A valine near the end of a helix sits among the residues that a nanobody covers on 6-pyruvoltetrahydropterin synthase from Rhabditida. A serine lies next to it, and a glutamate and two aromatic rings lie further across the site. All structures and binding outcomes described here are computed predictions, and none has been measured.

Target sequence: MPTVTMERVEMFSACHRLHSKELSDAENKETFGKCNHVNGHGHNYVWKVKLRGEVDPVNGMVYDLAKLKKEMNLVLDTVDHRNLDVDVEFFKTTVSTSENVAIYMYETLKSVMSNPSVLYKVTIEETPKNVFTYKGK

Starting nanobody: EVQLVESGGGLVQPGGSLRLSCVGSGRISSYLYMGWYRQAPGQEPEFLARIVIKDHLLYADSVKGRFTISRDLAKSTVYLQMDYLKPEDTAVYYCNAKSLINFREAWGQGTQVTVSS

Folding the sequences together gives this model.
Amino acid sequence: MPTVTMERVEMFSACHRLHSKELSDAENKETFGKCNHVNGHGHNYVWKVKLRGEVDPVNGMVYDLAKLKKEMNLVLDTVDHRNLDVDVEFFKTTVSTSENVAIYMYETLKSVMSNPSVLYKVTIEETPKNVFTYKGK
Amino acid sequence: EVQLVESGGGLVQPGGSLRLSCVGSGRISSYLYMGWYRQAPGQEPEFLARIVIKDHLLYADSVKGRFTISRDLAKSTVYLQMDYLKPEDTAVYYCNAKSLINFREAWGQGTQVTVSS
């Protein structure tokens, strides 16, 4: 059966502070600069989900888009209009870099999908110029 | 590390019911999901049910309509209500969870369920 790649895109807005509990205050300021400001800052993230799999010979799909939409919305509800560092358990102990946002979005989506074997990769755009991709390894 | 303790297994007659419990260490908010698998002798482990963020429920087709997963947030406990039990439901039932903190999976030691007249 042919293999097809499909992609669904969503957007969310969140605020955060780049701050590591493993660094001193001086080290945090040096490492993260303006992103370490105690009041935090925000981004309008773009989240891209790419699935890859064989086309089902009966229904003609790799994955049901209505189902994917609902599953992605479950994940979006944890981050959209949130302070990542306060509202998301993962980021209470993990620096909320865009790399870790990509990991979080991937792992959380994988856990809610009815068929996670087709999840190929997650891309997070922090800005149009800053793009981060995670494939599960 | 997440620790899981199952209880509620035992011997039941065909058509009977059992309720399994699984208590997890720590707060429920630290789990990405909690759920249940079973394994009969000589068989591969079989996924049964999972409760994920926002009370999103997943069920295997083989148990849908007979098994119900639920949770008690205050007790960090997940339950598997098993109704209309059949001899083929005989297996060791395992609680499974995935940490939201580090995405590692944990497994309980298992509880035996035997459906026999």

Numbering runs sequentially along each chain. The valine is target V112, initially met by the binder's CDR2 loop, while CDR1 rests on target T108 and S111, and CDR3 reaches target F90, Y104 and E107. Each step makes substitutions in the parent, the best binder design so far.

## Step 1: positions 29, 98, 101

S29→R, K98→W and I101→T give a much poorer predicted binder, with no reliable pose. Binder S29 and I101 only graze the target in the parent, whereas K98 forms a salt bridge with target E107. Tryptophan cannot preserve that charge pair, one plausible cause.

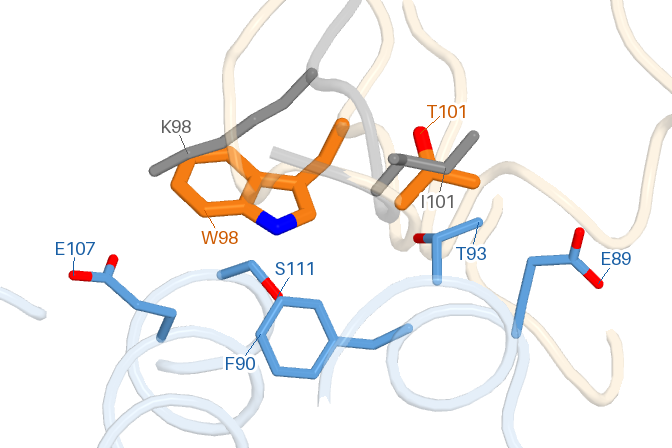
I101→T and K98→W near target F90, T93 and E107, with old side chains gray, new ones orange and target residues blue. In every panel, a dashed line is a polar contact in that particular model; the text goes by what most predictions agree on, which may be fewer bonds.

## Step 2: positions 32, 58, 100

L32→D, L58→F and L100→K are predicted to weaken binding greatly. Aspartate gives up leucine's packing on target T108 and S111, and lysine only brushes target E89. Phenylalanine spreads over target E71 and V112 to S114, but binder H56 loses both its packing and its hydrogen bond to target V112. The losses apparently outweigh the new contacts.

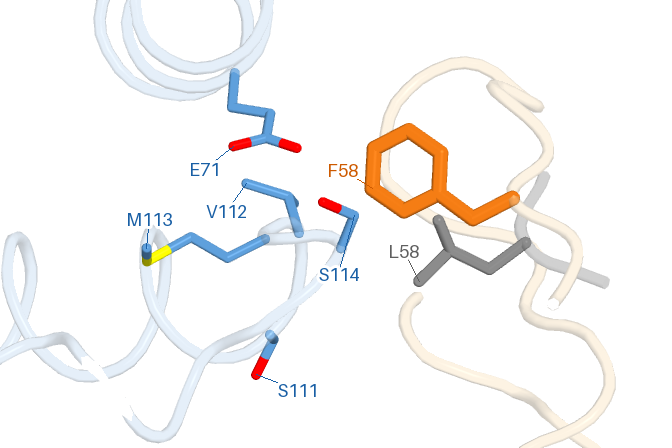
L58→F beside target E71 and S111 to S114.

## Step 3: positions 32, 98, 103

The predicted effect of L32→V, K98→N and F103→S is strongly negative, and the binder cannot be placed with confidence. Asparagine lacks the charge that pairs with target E107, and serine is too small and polar to replace a ring lying against target F90, I103 and Y104. Either loss could contribute.

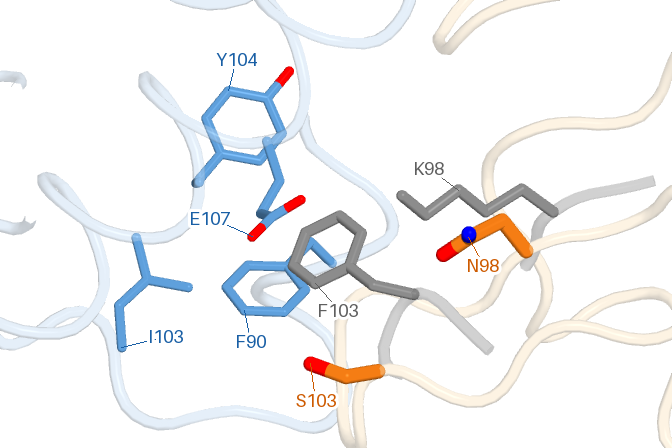
F103→S and K98→N with target F90, I103, Y104 and E107.

## Step 4: positions 53, 58

I53→N with L58→Y is predicted to be severely damaging, leaving no dependable pose. A polar amide replaces the isoleucine resting on target V112, and a bulky ring replaces a lightly touching leucine. Both may disturb the fit around that valine.

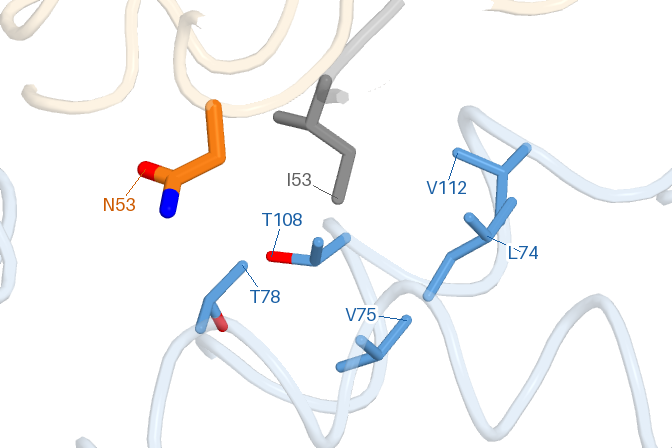
I53→N among target L74, T108 and V112.

## Step 5: positions 52, 103

V52→A and F103→L yield a better predicted binder, which becomes the parent. Both side chains lose contact: alanine only skims target S111 and V112, and leucine keeps target F90 and E107 but not I103 or Y104. However, binder R50 gains a hydrogen bond to the target S111 backbone, and binder I53 reaches target L74 and T108. A smaller residue 52 may let its neighbours settle closer.

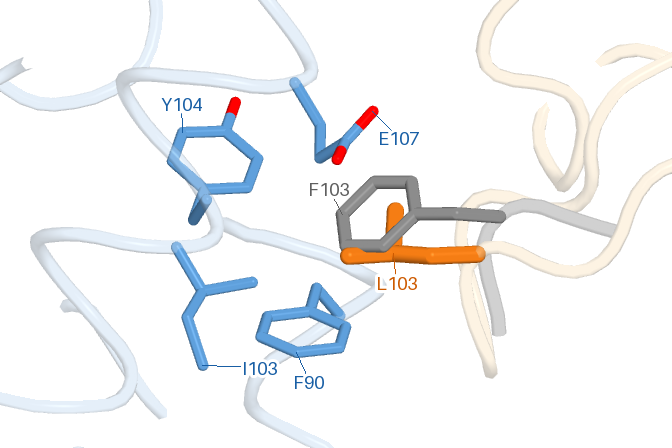
F103→L against target F90, I103, Y104 and E107.

## Step 6: positions 33, 101, 103

Y33→D, I101→A and L103→F are predicted to strengthen binding, and all are carried forward. Aspartate forms a hydrogen bond with target S111, where tyrosine merely packed. The restored phenylalanine regains target I103 and Y104, a nonpolar surface suited to a broad ring. Together these gains seem to outweigh alanine's loss of packing on target T93.

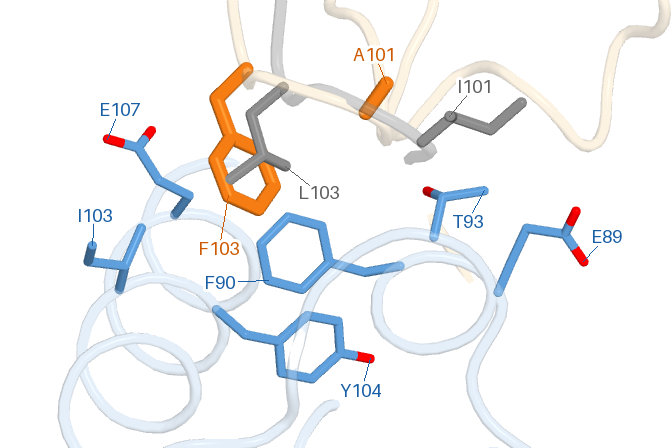
L103→F and I101→A near target F90, T93, I103 and Y104.

## Step 7: positions 33, 58, 100

D33→Y, L58→I and L100→K are predicted to be tolerated, without clear gain, so the parent stays. Tyrosine trades the hydrogen bond to target S111 for packing. Isoleucine keeps target V112 but releases M113 and S114, and lysine lies against target E89 as leucine did. Opposing effects could be cancelling.

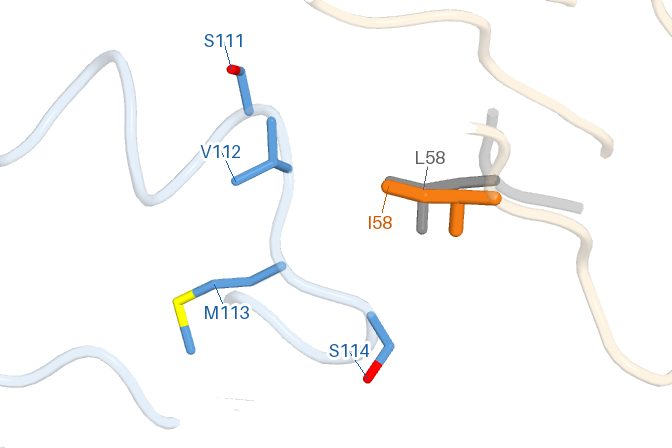
L58→I beside target S111 to S114.

## Step 8: positions 56, 98, 101

H56→Y, K98→M and A101→E make a poorer predicted binder. Tyrosine retains histidine's packing on target L74 and V112, but not its hydrogen bond to the V112 backbone. Methionine removes a positive charge near target K110, yet forfeits the salt bridge with target E107. The new glutamate makes little contact, so the two lost polar interactions are the likelier explanation.

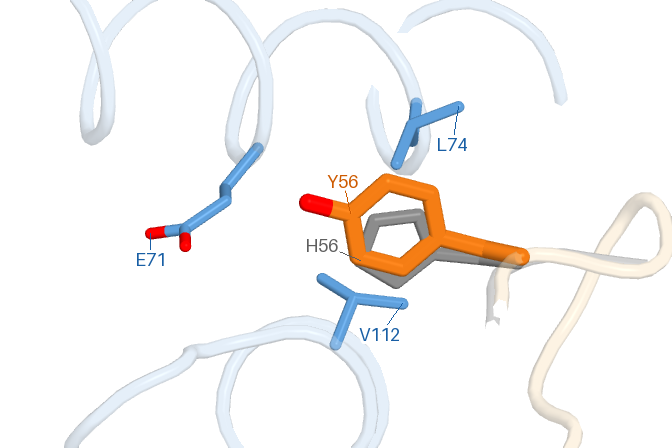
H56→Y with target E71, L74 and V112.

## Step 9: positions 54, 58, 101

K54→R, L58→F and A101→E have a strongly negative predicted effect. Where lysine rested on target L74, arginine approaches target R82, which should repel it. Phenylalanine loses target S114, and glutamate finds no stable partner. The hydrogen bonds from binder D33 and H56 to target S111 and V112 also disappear.

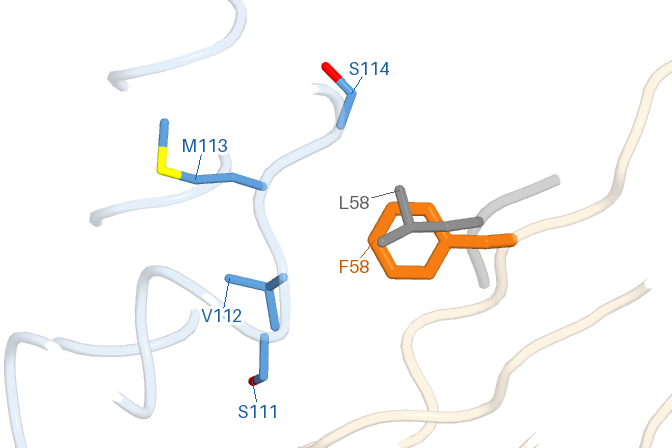
L58→F near target V112, M113 and S114.

## Step 10: positions 52, 58, 100

A52→P, L58→V and L100→I are predicted to weaken binding sharply. Proline presses on target S111 and V112, the shorter valine reaches only V112, and isoleucine stays on target E89. The pose shifts, and binder L32 loses target E107, T108 and S111. Proline's rigid ring may alter how CDR2 sits, although its effect is not isolated.

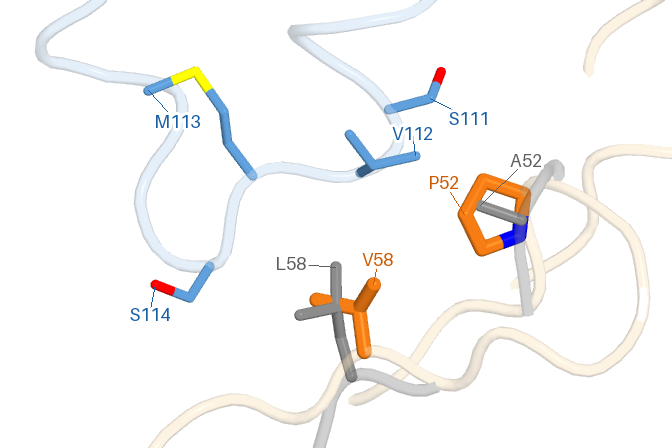
L58→V and A52→P alongside target S111 to S114.

## Step 11: positions 32, 53, 58

L32→M, I53→K and L58→Y produce a far poorer predicted binder whose placement is uncertain. In the parent, binder I53 nestles among target L74, T108 and V112, where burying a charge would probably be costly. Both replaced leucines also pack against the target, so the damage may be shared.

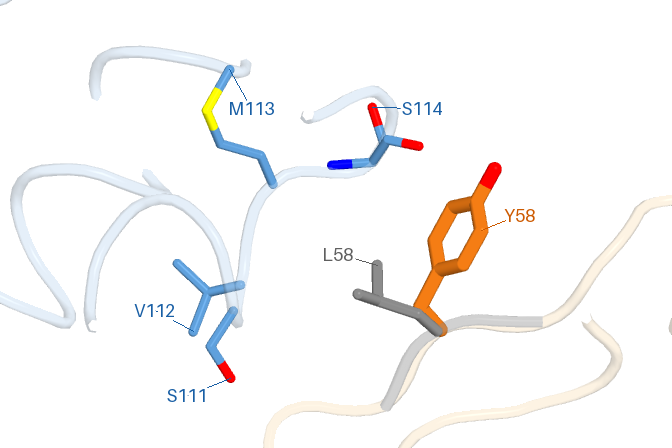
L58→Y, overlaid on the parent's pose, beside target S111 to S114.

## Step 12: positions 58, 99, 100

L58→I, S99→A and L100→K are predicted to be advantageous, and this design becomes the parent. Isoleucine contacts target V112 and S114, while binder R50 gains a hydrogen bond to the target M113 backbone and binder A52 closes onto target V112. Lysine rests on target E89 without a salt bridge.

Step 7 shares two of these substitutions, so the difference lies in keeping binder D33, adding A99, or both. Residue 99 has no lasting target contact before or after, so direct contacts cannot explain any contribution it makes.

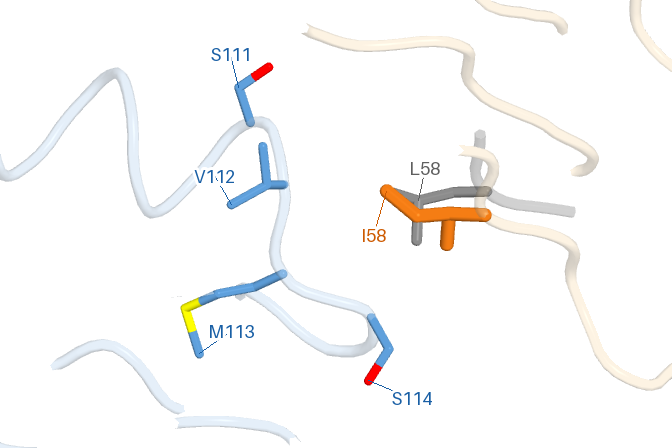
L58→I with target V112, M113 and S114.

## Step 13: positions 33, 58, 100

D33→K, I58→L and K100→F are predicted to be highly damaging. Phenylalanine adds packing on target F90 and Y104, but lysine loses aspartate's hydrogen bond to target S111, and leucine makes no consistent contact. Binder L32 and A52 also lose target T108 and V112, respectively. Extra aromatic contact apparently cannot compensate.

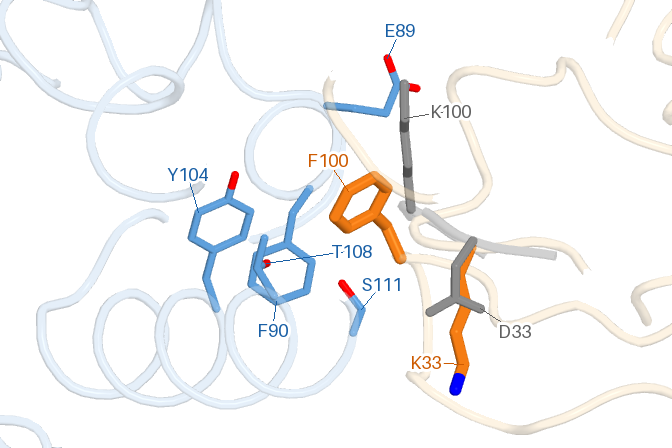
K100→F and D33→K with target E89, F90, Y104 and S111.

## Step 14: positions 54, 58, 101

With K54→L, I58→M and A101→W, the design is a much poorer predicted binder. Leucine preserves packing on target L74 but cannot form lysine's salt bridge with target D77. Methionine keeps target V112 and loses S114, while tryptophan, despite its size, only grazes the surface. The missing charge pair is a reasonable suspect.

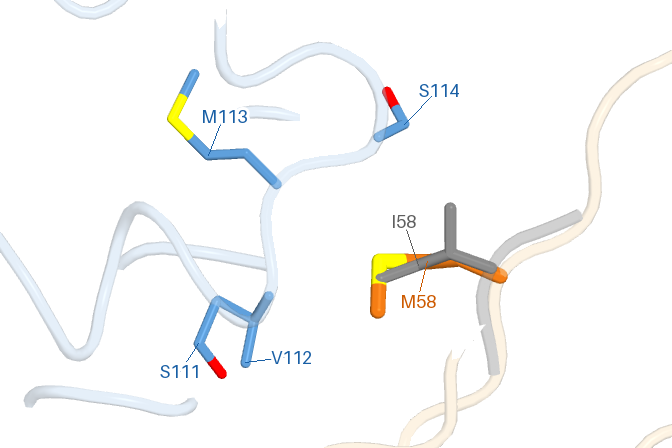
I58→M next to target S111 to S114.

## Step 15: positions 52, 54, 103

The predicted effect of A52→Y, K54→L and F103→R is severely negative, and no convincing pose emerges. Tyrosine may crowd target V112, leucine again removes the bridge to target D77, and arginine brings a charge to the largely nonpolar patch around target F90 and I103.

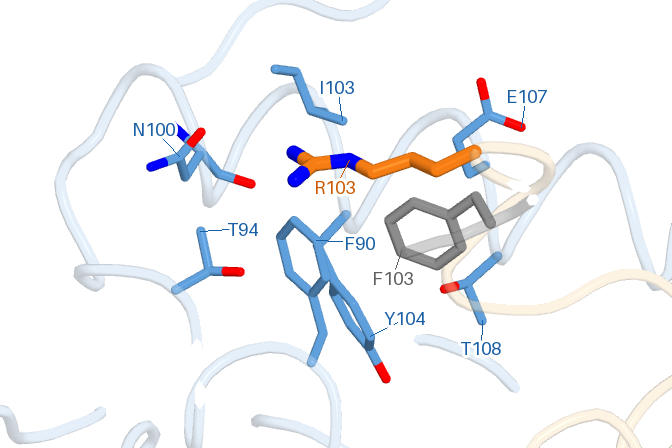
F103→R, overlaid on the parent's pose, near target F90, I103, Y104 and E107.

## Step 16: positions 32, 56

L32→Y and H56→Y are predicted to weaken binding greatly. Binder Y32 leaves target T108 and S111, and binder Y56 keeps only target L74. Hydrogen bonds from binder D33 to target S111 and binder R50 to target M113 vanish, while binder F47 meets target S114 and P116. The larger rings seem to rearrange the interface.

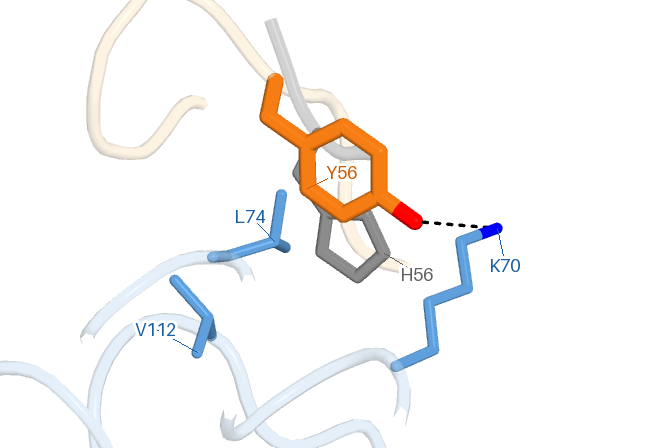
H56→Y near target K70, L74 and V112.

## Step 17: positions 52, 54

A52→F and K54→I give a far poorer predicted binder. Phenylalanine covers target T108, S111 and V112, but binder I53 loses target L74 and V112, as though the ring props the loop away. The new isoleucine retains neither lysine's packing nor its salt bridge with target D77.

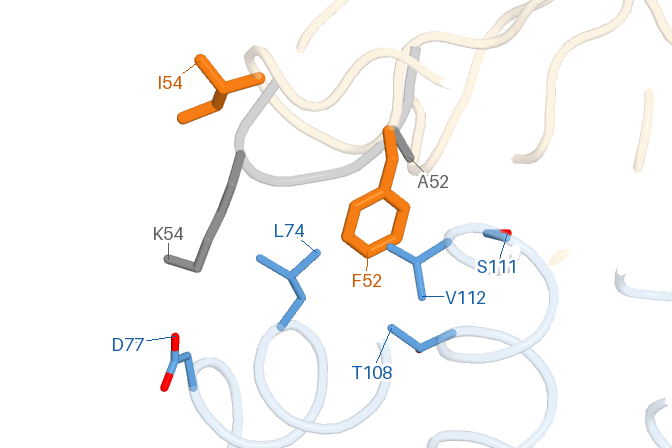
A52→F and K54→I among target L74, D77, T108 and V112.

## Step 18: positions 33, 50, 56

D33→I, R50→Y and H56→Y are predicted to be very damaging. The original side chains all form hydrogen bonds along target S111 to M113, and their replacements keep none. Binder Y56 bonds to target E71 instead, and binder I53 and I58 lose target V112, suggesting that the polar contacts help align the packing.

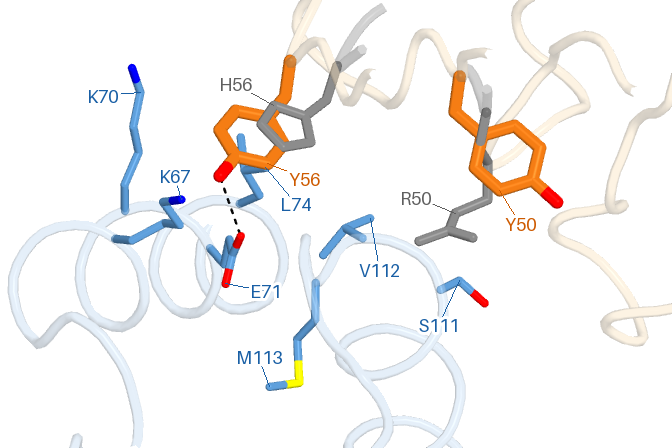
H56→Y and R50→Y with target E71, L74 and S111 to M113.

## What the target favors

The best design comes from step 12 and is a far better predicted binder than the start, with a confidently modelled interface. It carries Y33→D, V52→A, L58→I, S99→A, L100→K and I101→A.

Final nanobody: EVQLVESGGGLVQPGGSLRLSCVGSGRISSYLDMGWYRQAPGQEPEFLARIAIKDHLIYADSVKGRFTISRDLAKSTVYLQMDYLKPEDTAVYYCNAKAKANFREAWGQGTQVTVSS

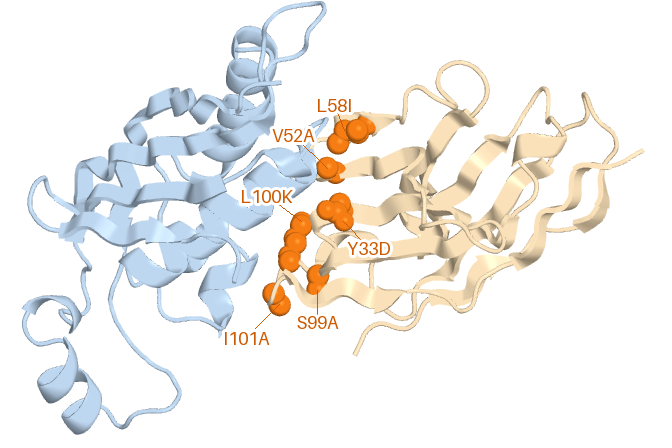
The final complex, with the target pale blue, the binder pale orange and side chains that differ from the start as orange spheres.

Because the substitutions come in groups, preferences at single positions are inferences. The predictions favor compact nonpolar packing around target S111 and V112, supplied by binder L32, a small A52, I53 and an aliphatic residue such as I58. They also favor hydrogen bonds to that helix end from binder D33, R50 and H56. On the flanks, binder K54 and K98 suit target D77 and E107, and binder F103 suits the patch at target F90 and Y104, although leucine also appears there in an improved design.

Designs fare worse in prediction when they carry bulky rings at binder positions 52 or 58, tyrosine at 56, polar residues at 53 or 103, or uncharged residues at 54 or 98. Above all, the predictions argue against adding contact elsewhere at the expense of the packing and hydrogen bonds around target V112.